# Reshaping an antibody against an actinomycete glyoxalase

The target was a glyoxalase from Actinomycetes. The antibody's site spanned several β-strands and a neighboring helix.

Target sequence: MTGFHHVEVWITNLEEAVNEWGWLLNRLGFILENSWEEGQSWAIGSAYLTLTTSPNTTATAHDRRRPGVNHLAFKAGSPTSVDSIMSDAPVHGWRPLYHDRYPHAGGQDHYAGWLENTAGFKAEVVAEQVPHTREFLS

Starting antibody Fv: VH: QVQLQQSGSEMARPGASVKLPCKASGDTSTNYLMHWVKQRHGHGPEWIGNILPSQGYTNYAEKFKNKVTLTVDRSSRTVYMHLSRLTSEDSAVYYCTRQGPNGAMAYWGQGTSLTVSS VL: DILMTQTPLSLPVSLGDQASISCRSSQNLLRSRGKTFLEWYLQRPGQSPKLLIYKASNRASGVPDRFSGSGSGTDFTLKISRVEAEDLGIYYCFQSFSSPRTFGGGTKLEIK

Modelled complex:
């Protein structure tokens, strides 16, 4: 089977990252597979996401506007699941982005929310179970 | 030095529920997984599941998902294993164990002996 | 589930002998960066299990150097260079590679 084997996310404050990313990943159905002094590994199917500090970082702050990875997008199930995650996110360190265009900031056929955590990482939660209700609403 | 304190013996009737404590002392970091292991008399150990005490996230072996619930009381630094709808098959020693920095189960409680009988 | 098969089931020895215990996993236990998620535990009579080896070949703190682990992929070995009385008990291999984590069936190290 092909696909992502894993994604490794370098962070600078483990306690904050574990609290913020851990909440989001758990809500998205990832299973915490391991936790150690420098990081955590979160599994989904055959792939995993690693959160870790690293002595090889060259900066103290993440800047998603530099060339590289701008954000990670996750399948979040139904539009109701997206709404629930977005409603709960602020008390877990995730600030909603593009509030005035929610849930269609990515286009009329795209039901999603965008979040920024306290370290400036951006995450997108995307509905994949979008029925043809748009025909009735428009 | 990390120490895990468990109760020595517990008795229960079939159909009842029981709540087994595991209290951590010494190095009380909450970023290491706490595991539970079942060992029936004369058998090898069997992994039940684990919990991350700092966040309460759990992972269970499939055969235990409808039998076991793990919870944490952060104020007392105690993890609890809840066993429900007890049968004689639940009679066993239950160990709690915590991971060390290397990710292996480095610290073990002395085990709680659960006896389920009429 | 990852099946862990140990051989032999019983290993009679005299004190001072070398001992060798084998463990085979039903799938590869290697993750990225060359780390193999295979552990060895000793359970002495009436006691909790004790970690001996982690990541296939690293001795845990306080474990004597007469214990060594080796192997990769699916085939692993625990060796004891000179068996002492305190080494008697049941040895378990264990995979921490994926859920559910699983133990091998055990190898009893006992006096001839």
């Amino acid at each position: 089977m092909t696909g992502f084997h894993h994604v490794e996310v370098w962070i600078t404050n483990l306690e904050e990252a574990v609290n913020e990313w851990g909440w989001l990943l758990n809500r998205l159905g990832f299973i915490l597979e391991n936790s150690w002094e420098e990081g955590q590994s979160w599994a989904i199917g055959s792939a995993y996401l690693t959160l870790t500090t690293s002595p090889n970082t060259t900066a103290t702050a993440h800047d998603r506007r530099r060339p590289g990875v701008n954000h990670l997008a996750f399948k979040a199930g139904s539009p109701t699941s997206v709404d629930s995650i977005m409603s709960d996110a602020p008390v877990h360190g995730w600030r909603p982005l593009y509030h005035d265009r929610y849930p269609h900031a990515g286009g009329q056929d795209h039901y999603a929310g965008w979040l920024e955590n306290t370290a400036g990482f951006k995450a997108e939660v995307v509905a994949e179970q979008v029925p043809h209700t748009r025909e009735f609403l428009s | 030095q990390v120490q895990l304190q468990q109760s020595g013996s517990e008795m229960a009737r079939p159909g009842a529920s029981v709540k087994l404590p595991c209290k951590a002392s010494g190095d009380t970091s909450t970023n290491y997984l706490m595991h539970w292991v079942k060992q029936r008399h004369g058998h090898g150990p069997e992994w039940i599941g684990n919990i991350l005490p700092s966040q309460g996230y759990t992972n269970y072996a499939e055969k235990f998902k409808n039998k076991v619930t793990l919870t944490v009381d952060r104020s007392s630094r105690t993890v609890y294993m809840h066993l429900s709808r007890l049968t004689s098959e639940d009679s066993a020693v239950y160990y709690c164990t915590r991971q060390g920095p290397n990710g292996a189960m480095a610290y073990w409680g002395q085990g709680t002996s659960l006896t389920v009988s009429s | 589930d990852i099946l862990m098969t140990q051989t032999p089931l019983s290993l009679p020895v005299s004190l001072g002998d070398q001992a060798s215990i084998s463990c085979r996993s039903s799938q590869n236990l290697l993750r990225s960066r060359g780390k193999t998620f295979l552990e060895w535990y000793l359970q002495r009579p009436g006691q909790s299990p004790k970690l001996l080896i982690y990541k296939a070949s690293n001795r845990a703190s306080g474990v004597p150097d007469r214990f060594s682990g080796s192997g990769s992929g699916t085939d692993f070995t625990l060796k004891i260079s000179r068996v002492e009385a305190e080494d008697l008990g049941i040895y378990y291999c264990f995979q921490s590679f994926s859920s559910p984590r699983t133990f091998g069936g055990g190898t009893k190290l006992e006096i001839k």

All structures and binding effects here were computed, not measured, and may be mistaken. Antibody residues are marked HC (heavy chain) or LC (light chain) and numbered sequentially along each chain; unmarked residues are the target's.

Initially, HC Tyr57 lay against the helix at Gly22 and Asn26, while LC Arg31 and LC Arg33 formed salt bridges with Glu33 and Glu8, respectively.

## CDR-L1 and the face of the sheet

The first variant, HC N31Q with LC R31S and S99Q, ranked far worse than the start. It removed the arginine that paired with Glu33 and rested on Tyr48, a plausible cost, but no reliable pose emerged to explain the result.

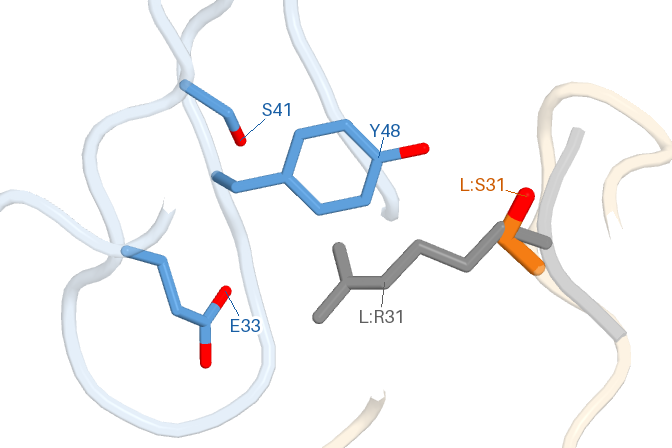
LC R31S overlaid on the earlier pose, with the old side chain gray, the new one orange, and target Glu33, Ser41 and Tyr48 blue. These views use one predicted model apiece and draw its polar contacts as dashes; the text counts only contacts that most of the models share.

HC G103N with LC S32T was predicted to stabilize the complex and became the current lead. Where glycine had only grazed Asn34, HC Asn103 packed against it and hydrogen-bonded to the Ser35 backbone through both main chain and side chain. LC Thr32 turned the serine's marginal contacts into packing on His6 and a hydrogen bond to Glu8. Either mutation could have supplied the gain.

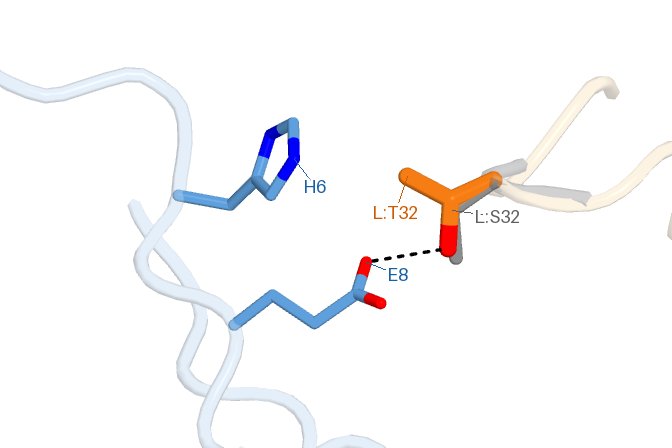
LC S32T near His6 and Glu8, with the old binder overlaid on the new pose.

LC K35R and F97L left the ranking about level, and neither was kept. LC Arg35 still lay against Trp36 but lacked the lysine's salt bridge to Glu38. LC position 97 bonded to Asn34 through its backbone, which probably made the side chain replaceable.

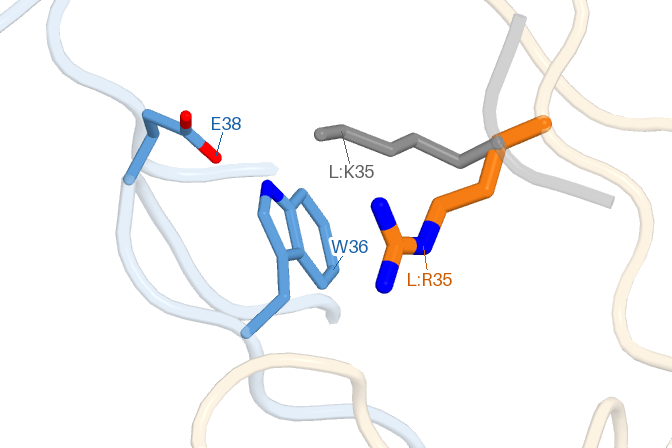
LC K35R beside Trp36 and Glu38.

Combining HC N103G with LC T32H and R101H was expected to reduce affinity. HC Gly103 gave up the Ser35 bonds, and LC His101 lost the longer arginine's bond to the Glu33 backbone. LC His32 still bonded to Glu8 but no longer packed on His6.

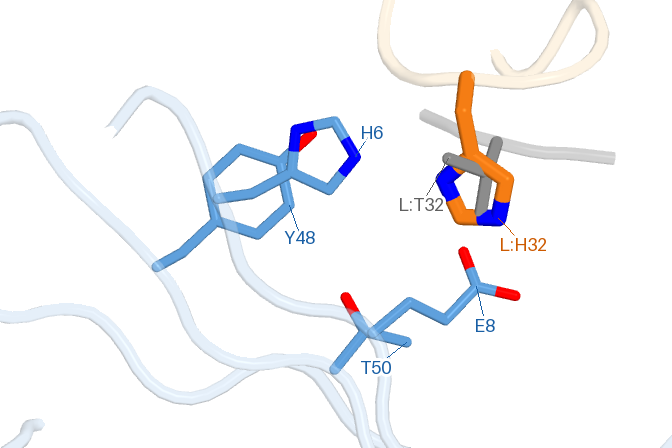
LC T32H with His6, Glu8, Tyr48 and Thr50.

## CDR-H3, the strand edge and nearby glutamates

HC Y57F, G100D and P101K together ranked better, and all three joined the current lead. HC Lys101 preserved the proline's backbone hydrogen bond with Glu37 and added packing and a salt bridge there, a plausible benefit beside an acidic loop. HC Phe57 covered Gly22, Asn26 and Trp42 as tyrosine had, while HC Asp100 merely brushed Ser35. Elsewhere, LC Arg31 lost its Glu33 salt bridge, suggesting that this pairing was dispensable.

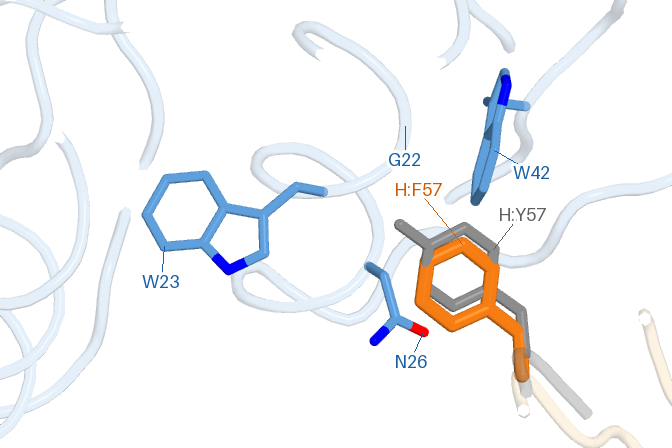
HC Y57F among Gly22, Trp23, Asn26 and Trp42.

HC N102D plus LC R31D was predicted to destabilize the complex greatly. LC Arg31 had bonded to Asn34 and leaned on Tyr48, whereas neither new aspartate held a lasting contact. The pose shifted, and HC Lys101 lost its bonds to Glu37. Repulsion from this glutamate-rich surface was a likely cause.

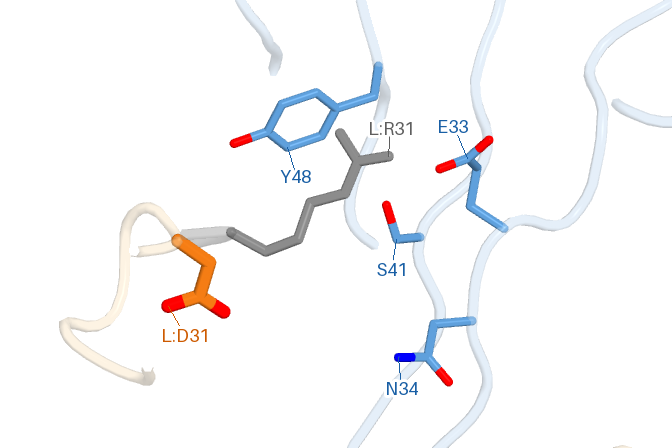
LC R31D with Glu33, Asn34, Ser41 and Tyr48.

The next variant, HC D100E with LC T32S, ranked far worse. In the current lead, LC Thr32 packed on His6 and Tyr48 and hydrogen-bonded to Glu8, Tyr48 and Thr50; serine retained only the Glu8 bond. Threonine's methyl group may have helped seat the loop, although HC Glu100, which found no steady partner, could also have contributed.

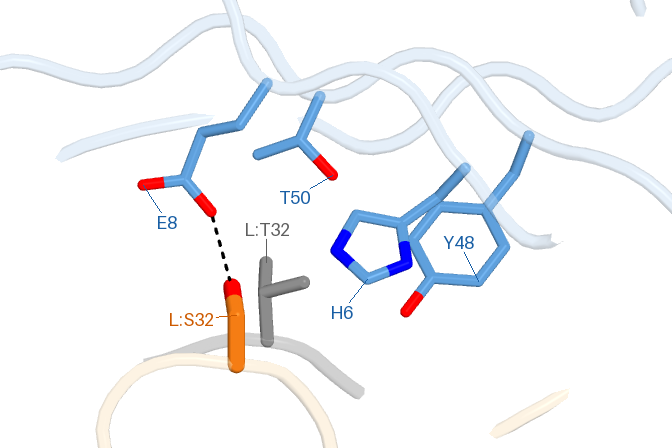
LC T32S near His6, Glu8, Tyr48 and Thr50.

HC Q99H, K101F and N103H were expected to reduce affinity sharply. HC Phe101 surrendered both the salt bridge and the backbone bond to Glu37. HC His103 rested against Ser35 and Trp36 without asparagine's hydrogen bonds, and HC position 99 remained peripheral. These rings seemed poor substitutes for polar pairing along the strand.

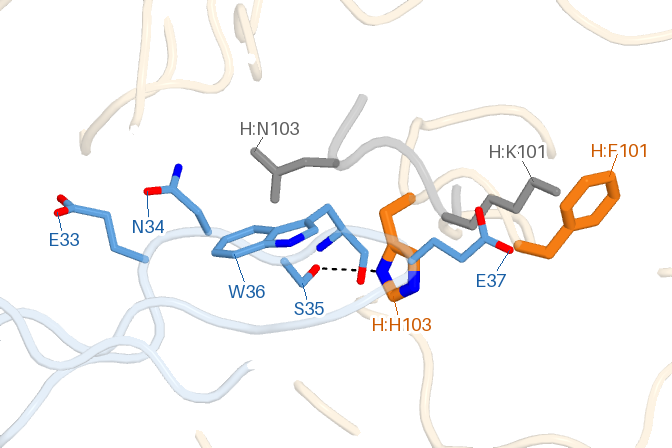
HC N103H and K101F along the target stretch from Glu33 to Glu37.

## Aromatic surfaces on the helix and sheet

With HC F57I, LC K35A and LC S99F, predicted affinity was essentially unchanged, and the current lead stayed. HC Ile57 lost the ring's packing on Gly22, Asn26 and Trp42, while LC Ala35 kept the Trp36 contact without the Glu38 salt bridge. LC Phe99 traded serine's side-chain bond to Glu33 for packing on Ile31 and Glu33. Gains and losses may have canceled.

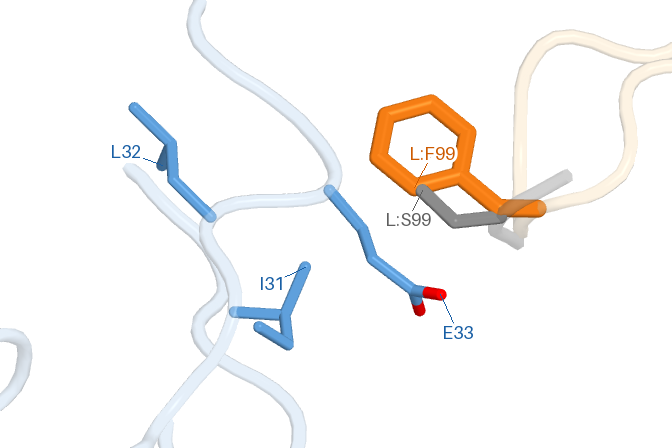
LC S99F beside Ile31, Leu32 and Glu33.

Pairing LC R33T with LC F37L ranked far worse. Threonine lacked the charge and reach with which arginine had engaged Glu8 and Ser54, and leucine lost phenylalanine's packing against Asn34 and Trp36. The antibody also shifted, breaking the bonds between HC Lys101 and Glu37.

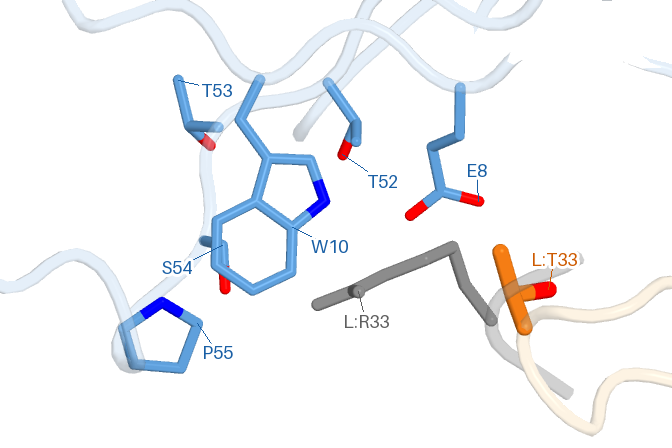
LC R33T with Glu8, Trp10 and the stretch from Thr52 to Pro55.

Three reversions, HC F57Y, HC N103G and LC T32S, were predicted to destabilize the complex. HC Tyr57 added hydrogen bonds to the Gly22 and Trp23 backbone, but HC Gly103 let go of Asn34 and Ser35, and LC Ser32 only skimmed the sheet. The tyrosine's bonds apparently could not cover those losses.

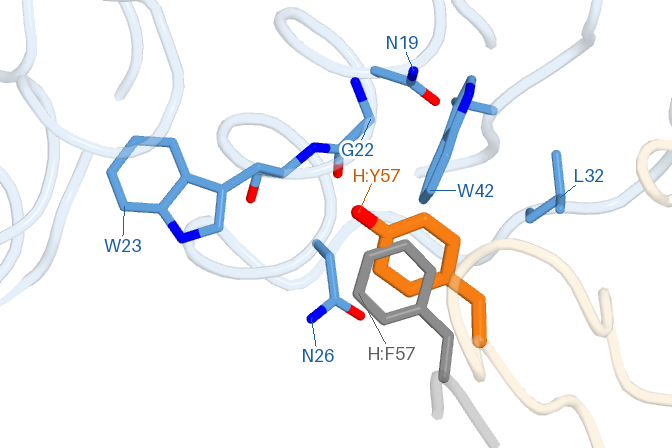
HC F57Y with Asn19, Gly22, Trp23, Asn26, Leu32 and Trp42.

## The CDR1 loops and their neighbors

HC N103G with LC T32P and R101N ranked worse than the current lead. The bonds from HC position 103 to Ser35 vanished again, and LC Asn101 fell short of the Glu33 backbone. LC Pro32, with neither a hydroxyl nor a backbone NH, made none of threonine's hydrogen bonds.

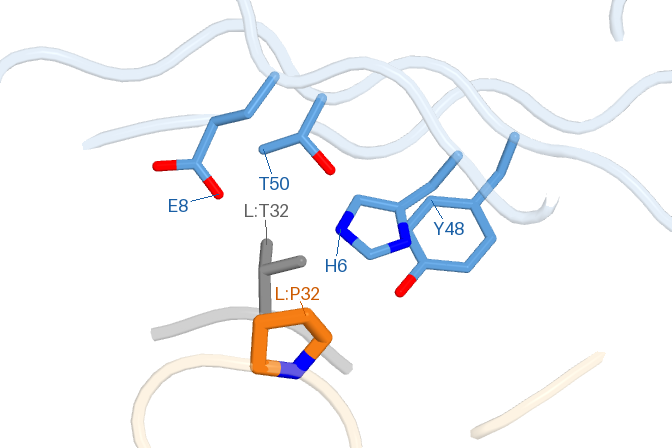
LC T32P beside His6, Glu8, Tyr48 and Thr50.

HC N31L with LC T32N was expected to enhance affinity, and both entered the current lead. HC Asn31 had lacked a steady contact, whereas leucine settled against Leu14, Glu15 and Val18 on the helix and made a backbone bond to Ser35. Neighboring HC Thr30 gained a bond to Glu15. LC Asn32 kept threonine's hydrogen bonds and exchanged packing on Tyr48 for another bond to it. Burial of nonpolar helix surface, the richer polar network, or both could explain the improvement.

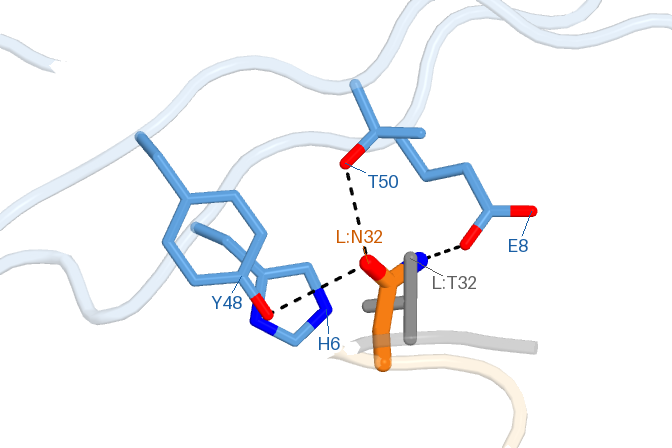
LC T32N among His6, Glu8, Tyr48 and Thr50.

On this background, HC F57Y, HC N103G and LC N32S ranked far worse. HC Tyr57 again bonded to the helix backbone, but HC Gly103 lost the Ser35 bonds and LC Ser32 those to Glu8 and Thr50. HC Leu31 also slipped off Leu14 and Glu15, hinting that these patches supported one another.

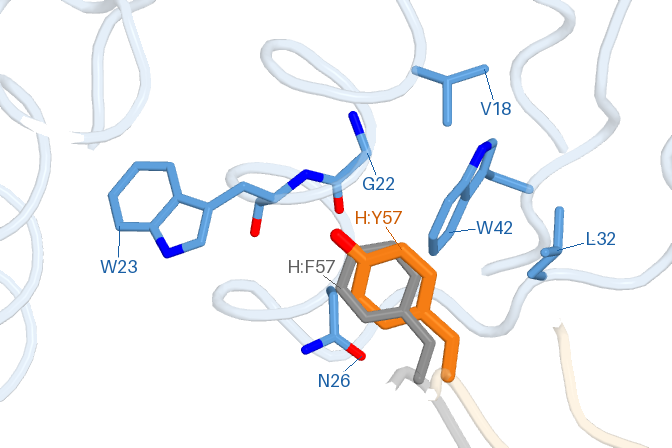
HC F57Y near Val18, Gly22, Trp23, Asn26, Leu32 and Trp42.

## The whole interface

The best design carried HC N31L, Y57F, G100D, P101K and G103N, plus LC S32N. It ranked far better than the start, with a confidently predicted interface.

Final sequence: VH: QVQLQQSGSEMARPGASVKLPCKASGDTSTLYLMHWVKQRHGHGPEWIGNILPSQGFTNYAEKFKNKVTLTVDRSSRTVYMHLSRLTSEDSAVYYCTRQDKNNAMAYWGQGTSLTVSS VL: DILMTQTPLSLPVSLGDQASISCRSSQNLLRNRGKTFLEWYLQRPGQSPKLLIYKASNRASGVPDRFSGSGSGTDFTLKISRVEAEDLGIYYCFQSFSSPRTFGGGTKLEIK

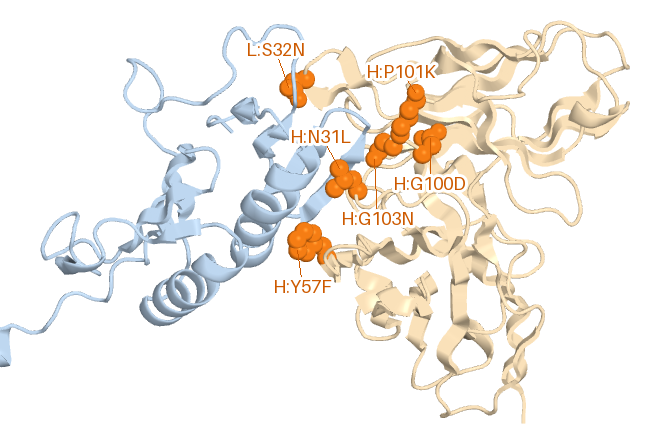
The final complex, with the target pale blue, the binder pale orange and side chains that differ from the start as orange spheres.

Because mutations always came in groups, each position's role remained an inference. Along the strand from Glu33 to Glu37, the predictions favored polar partners: asparagine at HC 103 and arginine at LC 101 for the target's backbone, and lysine at HC 101 for Glu37. On the sheet, they favored asparagine or threonine at LC 32, bonding to Glu8, Tyr48 and Thr50, flanked by arginines at LC 31 and 33. Preferred nonpolar contacts came from leucine at HC 31 and phenylalanine at HC 57 on the helix, and phenylalanine at LC 37 against Trp36.

LC 35 and 97 appeared more tolerant. The predictions argued against glycine or histidine at HC 103, against serine, proline or histidine at LC 32, and against trading the CDR-L1 arginines for short or acidic side chains opposite this glutamate-rich site.